A binder at this site had to cover exposed hydrophobic side chains on a helical surface while accommodating the acidic and basic groups around them, which are costly to bury without a partner. The target was a PPM-type phosphatase domain-containing protein from Streptomycetaceae, possibly a single domain of it, and the binder was a 126-residue nanobody.

Target sequence: MGIDLQLHDSRPHWPSRRSTRRPTLVRESHKHGEALAQLIAKLPSNTSGKLWMVDPYNDTVFNEQEAEAALREIPDLLDRCTDDSQAEAVRDLTAFLEDCATTPGSYLVFVGD

Starting nanobody: EVQLVESGGGLVQAGGSLRLFCAASGFPNRLRSMAWLRQAPGKRREWVADIVYLGITFYADSVKDRFTISRDNAKNTVSLQMNSLKPEDTAIYFCARPALASDSDDDDIDSSYDYWGQGTQVTVSS

The two are predicted to dock like this:
């Protein structure tokens, strides 16, 4: 079980045989999905928090503002890390959140199982 | 015309301290994450520290608790305070900006950054 990350340069659109639109996917990460899922699953309930709302079993999509809000939660997530694998996952997530928050029109997709 | 200019390098005895500075100019929007990397003689370039635009910091294990990265958005500068220096810290130190988009499978650390400074030499004598 894991959560993969995808950065899209516009509203997410995956190519199909019938689509002529270019794919929106710009960057993705598969390396840290299990560690990220572990951290997300252990977050305390916070209905106003962005990271708590990530669903490990579905796709969750953040716009620029949601990505910026999630960045403010990163120090707490770092404090919850118990090993280097989790810390590396948080560093990777932080890079994606920053890219999304600073790139107009972009979206960050958390790809669950 | 993005420019990154490092300064503050020099010769210092083991156990000493130095503070490096990186002046950034020409970025069109708010300053994003910045990084310090270093290259020791005969070695590959290695990552040292990051600072994200909200002040979140990350450090390589070899420098954790000894180095502190910080930024001054009013002066558009990033700095690296280096304490308890060891001869192993001898290197050219580079300020760099992480690239926004690339495939995640690239093993070349240099391709993860789209702008680099010229570097500043730090030499730690025993």
């Amino acid at each position: 079980m894991g959560i993969d990350l995808q950065l899209h340069d516009s509203r997410p659109h995956w190519p199909s045989r019938r689509s002529t639109r270019r794919p929106t996917l710009v960057r993705e990460s598969h390396k840290h999905g299990e560690a990220l899922a572990q951290l997300i699953a252990k977050l305390p309930s916070n209905t106003s928090g962005k990271l708590w709302m990530v669903d490990p079993y579905n796709d969750t999509v953040f716009n620029e503002q949601e990505a910026e809000a999630a960045l403010r939660e990163i120090p707490d997530l770092l404090d919850r890390c118990t090993d280097d694998s989790q810390a590396e996952a948080v560093r990777d997530l932080t890079a994606f959140l920053e890219d999304c928050a600073t790139t107009p029109g972009s979206y960050l997709v958390f790809v669950g199982d | 015309e993005v420019q990154l200019v490092e300064s503050g390098g020099g010769l210092v005895q083991a156990g000493g301290s130095l503070r490096l500075f990186c002046a950034a100019s020409g970025f069109p929007n708010r300053l994003r994450s910045m990084a310090w990397l270093r290259q020791a003689p005969g070695k590959r370039r290695e990552w040292v520290a990051d600072i994200v635009y909200l002040g979140i910091t990350f450090y390589a294990d070899s420098v954790k608790d000894r180095f502190t990265i910080s930024r001054d958005n009013a002066k558009n500068t990033v700095s690296l305070q280096m304490n308890s220096l060891k001869p192993e810290d001898t290197a050219i130190y580079f300020c760099a900006r992480p690239a926004l988009a690339s495939d995640s499978d690239d093993d070349d650390i240099d391709s993860s950054y789209d702008y680099w400074g010229q570097g500043t030499q730090v030499t730690v004598s025993s």

Every statement about binding is a prediction drawn from a modelled interface, with neither structures nor outcomes measured. Numbering runs sequentially along each chain and follows no antibody scheme. Residues belong to the nanobody unless assigned to the target, and the parent is the best design at the time.

Initially, CDR2 supplied most of the hydrophobic contact, CDR1 met target E98 and T102, and CDR3 touched target D99. Framework W47 lay against target R91, which formed a salt bridge with the nanobody's D50.

The first substitution, Y53L in CDR2, was predicted to be neutral and was not kept. Tyrosine had hydrogen-bonded to target E68 and rested against target L71, E98 and T102. Leucine preserved only the backbone hydrogen bond to target E98, and neighbouring L54 lost target R72, so those lost contacts apparently brought little net benefit.

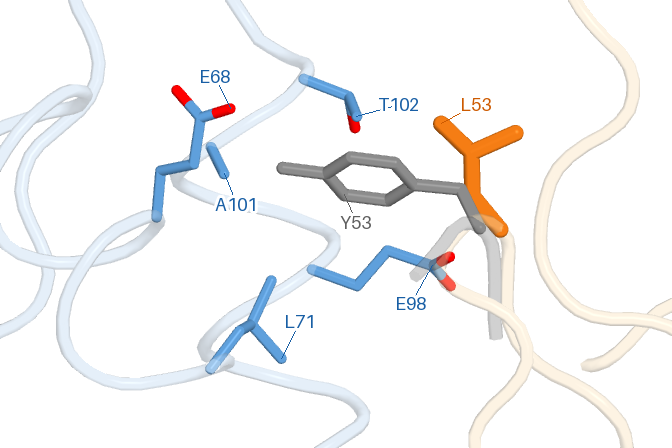
Y53L near target E68, L71, E98 and T102, with the old side chain gray, the new one orange and target residues blue. Here and below, any dashes link polar atoms that lie close in one sampled model; the discussion ignores those that don't recur across predictions.

I56W, also in CDR2, scored far below the parent. Isoleucine had fitted against target L71 and I74, whereas the tryptophan variant could not be placed reliably. The indole was probably too bulky for this space, and I56 stayed.

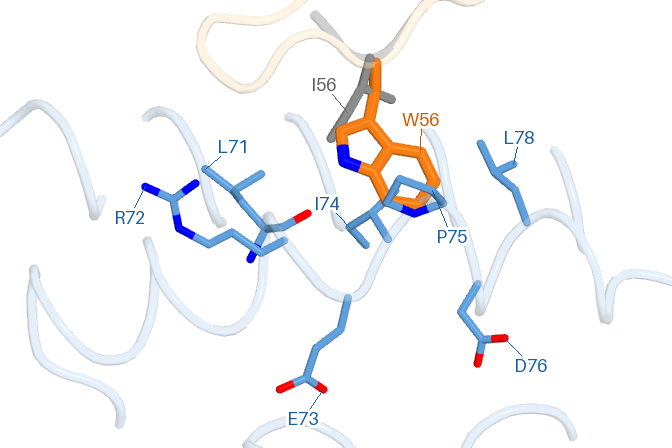
I56W superimposed on the parent's pose, near target L71, I74, P75 and L78.

In CDR3, S102A was predicted to improve binding and was carried forward. Serine and alanine each only grazed target R27, so the contacts did not explain the gain.

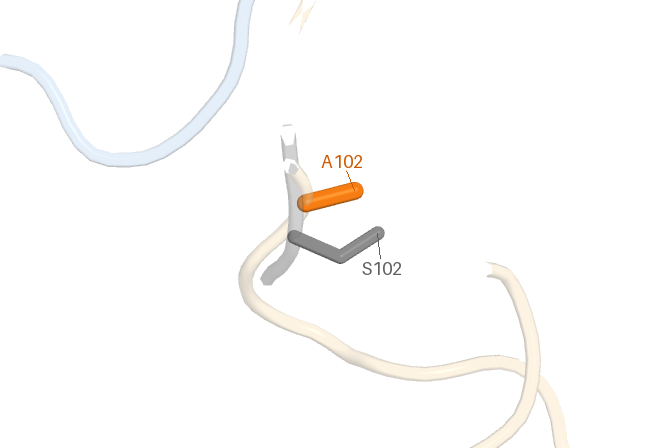
S102A, with no target residue near enough to be drawn.

Y53L, repeated on this new parent, ranked about level and was again left out. Leucine gave up the hydrogen bond to target E68 and contact with target T102, but held on to target L71 and E98. Elsewhere, S104 gained a hydrogen bond to the backbone of target E28.

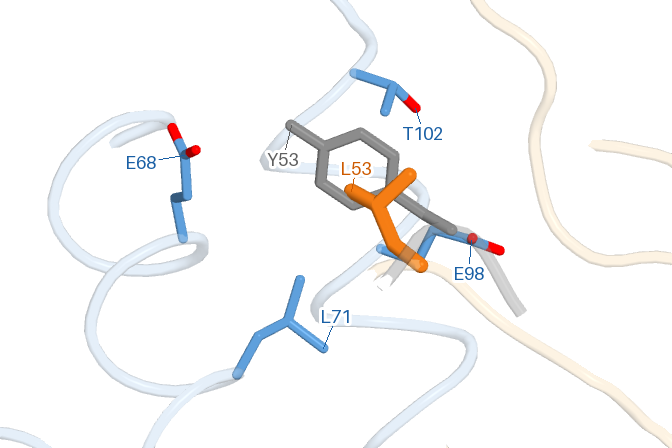
Y53L beside target E68, L71, E98 and T102.

The CDR2 combination D50N, I56W and F58N was predicted to impair binding severely and was discarded. No dependable complex emerged. The substitutions removed the charge that paired with target R91, enlarged the residue beside target I74, and eliminated a ring spanning target L78, V90, R91 and T94. Because I56W had already been damaging alone, the cost of either asparagine remained unknown.

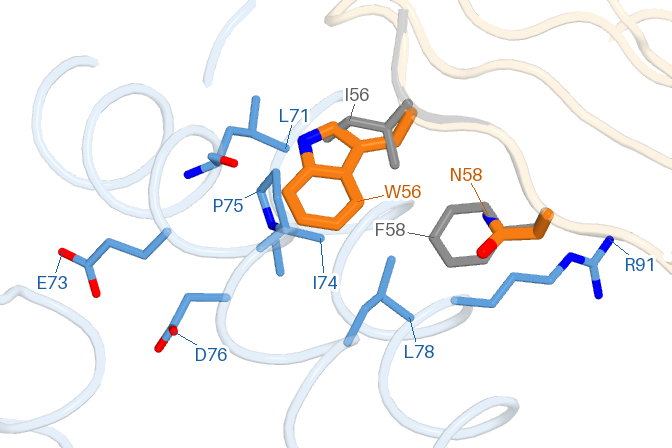
I56W and F58N overlaid on the parent's pose, near target L71, I74, L78 and R91.

With L54G in CDR2, the design ranked far lower, and the parent stood. Leucine had covered target L71, while the glycine variant had no well-defined binding mode. Lost hydrophobic surface and a more flexible loop were both plausible causes.

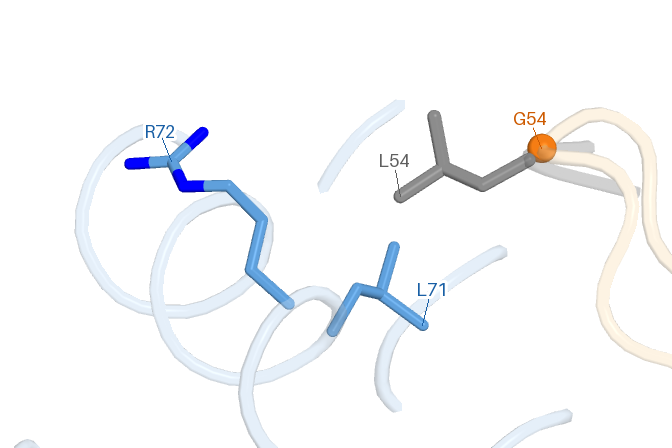
L54G beside target L71 and R72.

R30P in CDR1 was predicted to be beneficial and entered the parent. Neither residue made lasting contact with the target, although I56 regained contact with target L71. Proline may have helped indirectly by restricting the loop backbone.

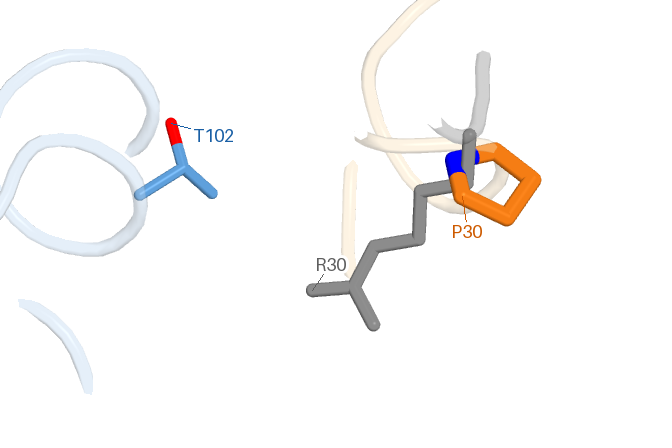
R30P with target T102.

On the P30 background, Y53L scored above the parent and was adopted. Leucine kept the contacts with target L71 and E98, including the backbone hydrogen bond, while those with target E68 and T102 disappeared. R32 gained a salt bridge to target E98. This parent's tyrosine already lacked its hydrogen bond to target E68, which perhaps made it cheaper to replace than before.

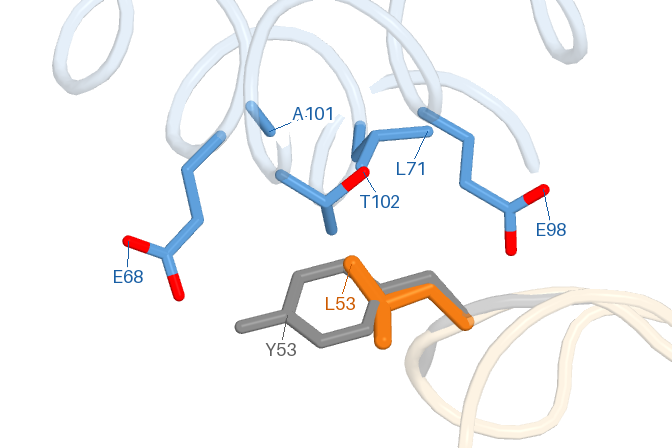
Y53L among target E68, L71, E98, A101 and T102.

The CDR2 substitution V52N was predicted to be strongly deleterious and was dropped. Valine had sat against target T94 and E98, and with asparagine the complex could not be modelled with confidence. An amide may have been buried there without suitable hydrogen-bond partners.

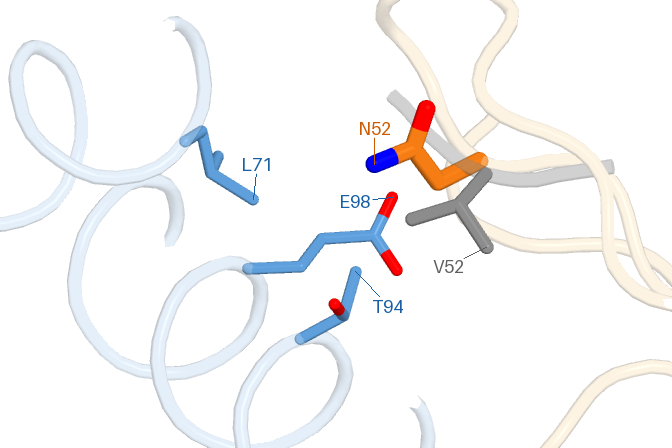
V52N near target L71, T94 and E98.

A variant combining V52A with L100I and A101S in CDR3 ranked higher and became the parent. Alanine at 52 only brushed target T94 and E98, whereas I100 settled against target D99, which leucine had scarcely reached. Position 101 remained at the edge of target V26. No single substitution could be credited, but a smaller nonpolar residue at 52 was evidently tolerated.

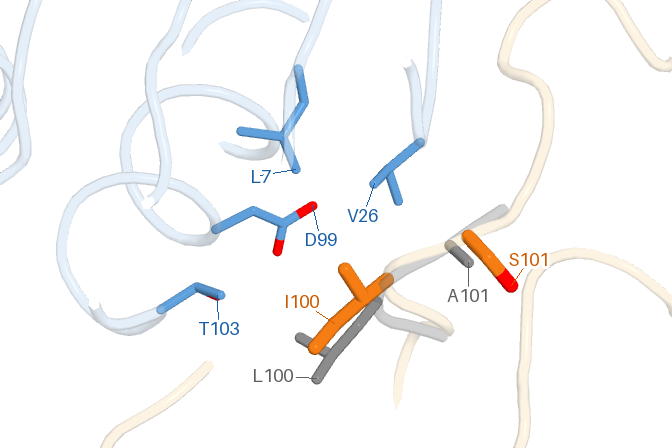
L100I and A101S near target L7, V26, D99 and T103.

Together, N29F and P30S in CDR1 and S101F in CDR3 scored far below the parent and were not retained. F101 made fuller contact with target V26, and A99 gained a backbone hydrogen bond to target R27. However, neither F29 nor S30 engaged the target steadily, and R32 lost its salt bridges to target E98 and D99. This suggested that a disturbed CDR1 outweighed the additions in CDR3.

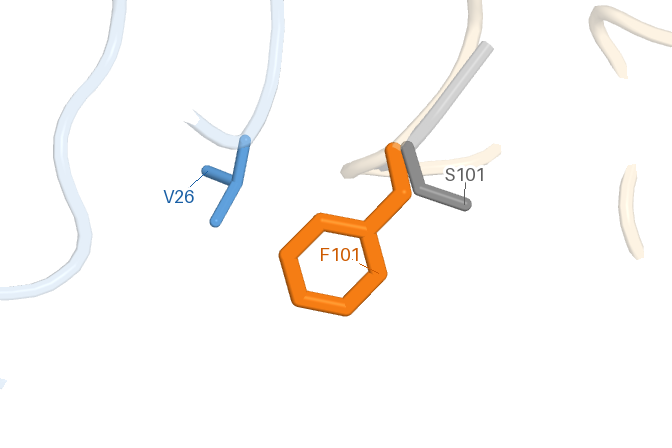
S101F beside target V26.

I56V, S101F and D105Q jointly left predicted binding about unchanged, so the parent remained. F101 reached target L7, V26, D99 and T103, with a backbone hydrogen bond to target D99, and V56 exchanged target L71 for P75. Further along CDR3, Q105 lost the aspartate's hydrogen bonds to the backbone of target H30 and K31, and D107 lost its salt bridge to target K31. Gains and losses may have cancelled.

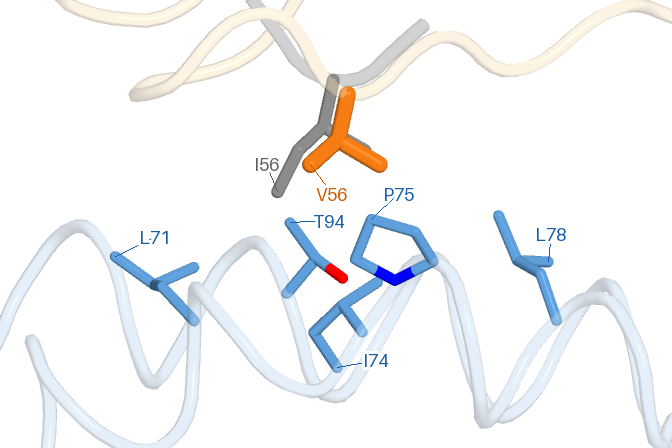
I56V among target L71, I74, P75, L78 and T94.

T57I in CDR2 scored on a par with the parent and was set aside. Both side chains made only glancing contact with target L78, and a new contact between I56 and target T94 brought no evident advantage.

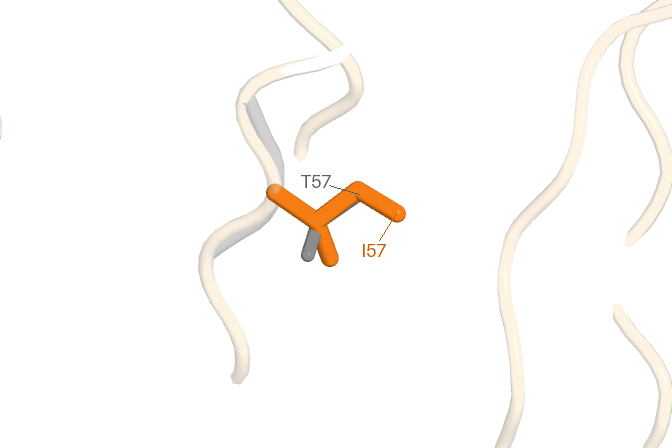
T57I, with no target residue close enough to appear.

The set L31K, S101F and D103N was predicted to improve binding, and all were kept. Where serine had merely skimmed target V26, F101 lay against target L7, V26 and D99 and made a backbone hydrogen bond to the last, which I100 no longer contacted. R32 added a hydrogen bond to the backbone of target E98. Position 31 had no stable contact, and 103 stayed marginal to target E28. Burial of the phenyl ring, this time with P30 and D105 intact, was the likeliest explanation, although no variant isolated it.

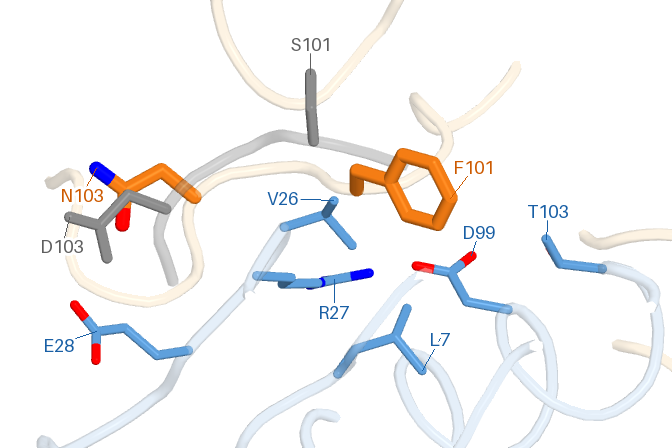
S101F and D103N near target L7, V26, R27, E28 and D99.

R32K and S33D in CDR1, made with Y113F in CDR3, ranked far lower and were rejected. The variant had no reliable placement on the target. In the parent, R32 had formed salt bridges with target E98 and D99, S33 had hydrogen-bonded to target E98, and Y113 had hardly touched target R91. The CDR1 changes were therefore the more probable cause.

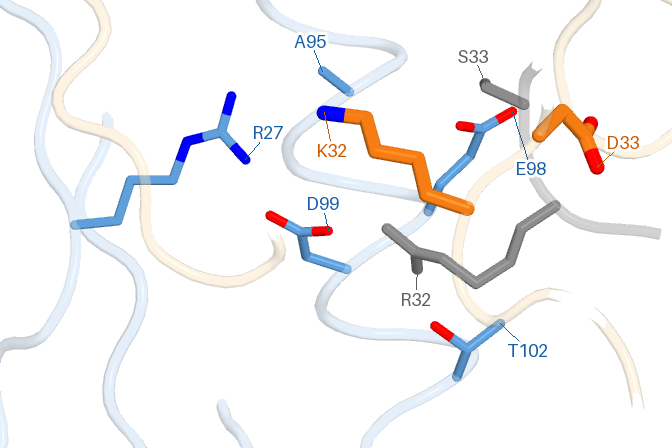
R32K and S33D near target R27, E98, D99 and T102.

For S104Y in CDR3, the prediction was neutral, and serine stayed. Serine had hydrogen-bonded to target R27 and D92 and contacted target S29, while tyrosine only brushed target R27. The contacts did not explain why this cost so little.

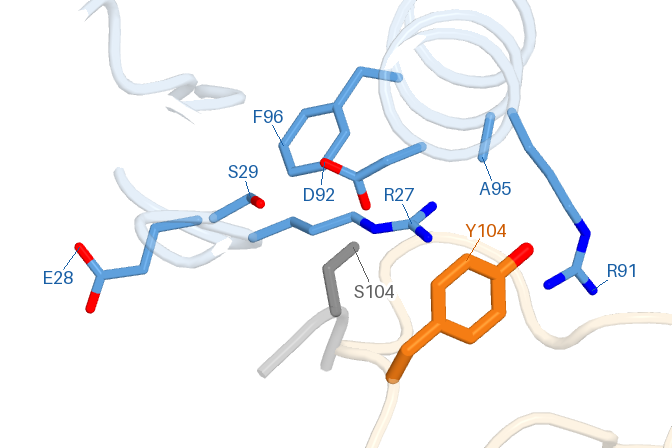
S104Y near target R27, S29, D92 and F96.

S33D alone was predicted to impair binding greatly and was not taken forward. Serine had bonded to target E98 through both its backbone and its hydroxyl, whereas aspartate gave no credible complex. Replacing a hydrogen-bond donor with a carboxylate probably set up repulsion with that glutamate, which could also account for the earlier combination containing S33D.

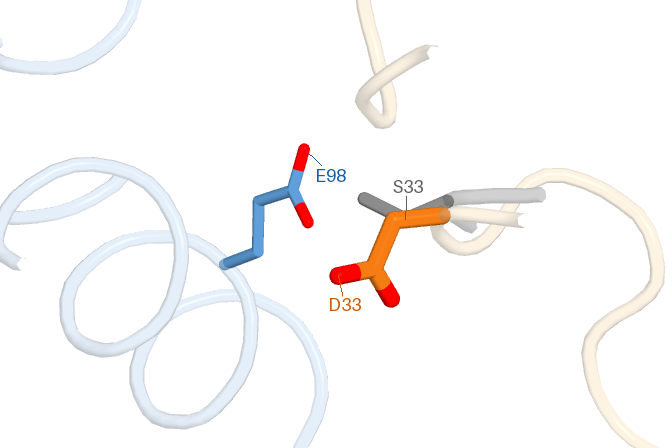
S33D beside target E98.

A52V and G55N in CDR2, with I109V in CDR3, ranked alongside the parent and were not adopted. Valine restored closer contact with target T94, while positions 55 and 109 had no persistent partner before or after. Alanine and valine thus both seemed acceptable at 52.

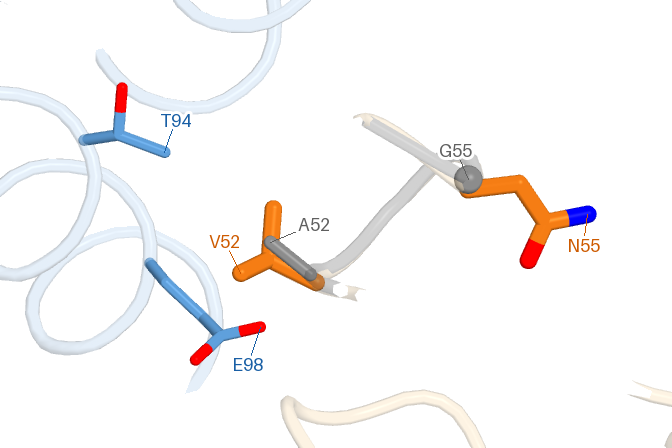
A52V and G55N near target T94 and E98.

The best design overall carried R30P, L31K, V52A, Y53L, L100I, A101F, S102A and D103N. It ranked far higher than the starting nanobody, and its interface was predicted with confidence.

Final nanobody: EVQLVESGGGLVQAGGSLRLFCAASGFPNPKRSMAWLRQAPGKRREWVADIALLGITFYADSVKDRFTISRDNAKNTVSLQMNSLKPEDTAIYFCARPAIFANSDDDDIDSSYDYWGQGTQVTVSS

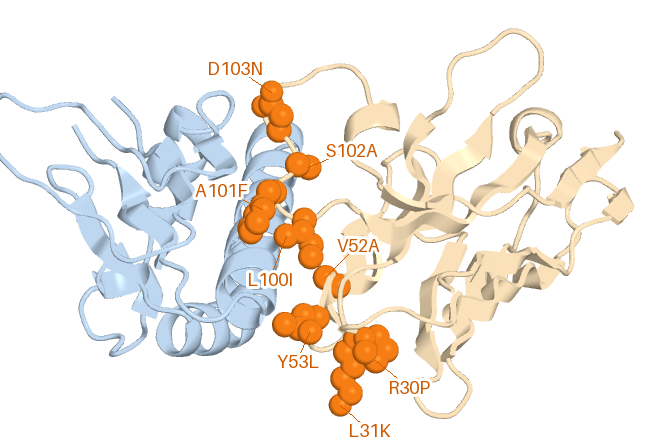
The final complex, with the target pale blue, the nanobody pale orange and side chains that differ from the start as orange spheres.

Overall, the predictions favored a hydrophobic CDR2 flanked by matched polar groups. Aliphatic L53, L54 and I56 covered the patch around target L71, I74 and P75, and aromatic F58 spanned target L78, V90, R91 and T94. W47 and acidic D50 held target R91. Target E98 and D99 were best met by positive charge and hydrogen-bond donors, supplied by R32 and S33, with proline favored nearby at 30. In CDR3, the preferred arrangement placed an aromatic residue at 101 against target L7 and V26, alanine at 102, and aspartates at 105 and 107 toward the target's H30–K31 loop. The predictions argued against an acid at 33, a polar amide at 52, glycine at 54 and a side chain as large as tryptophan at 56, and suggested that new contacts were of little value when established salt bridges were lost alongside them.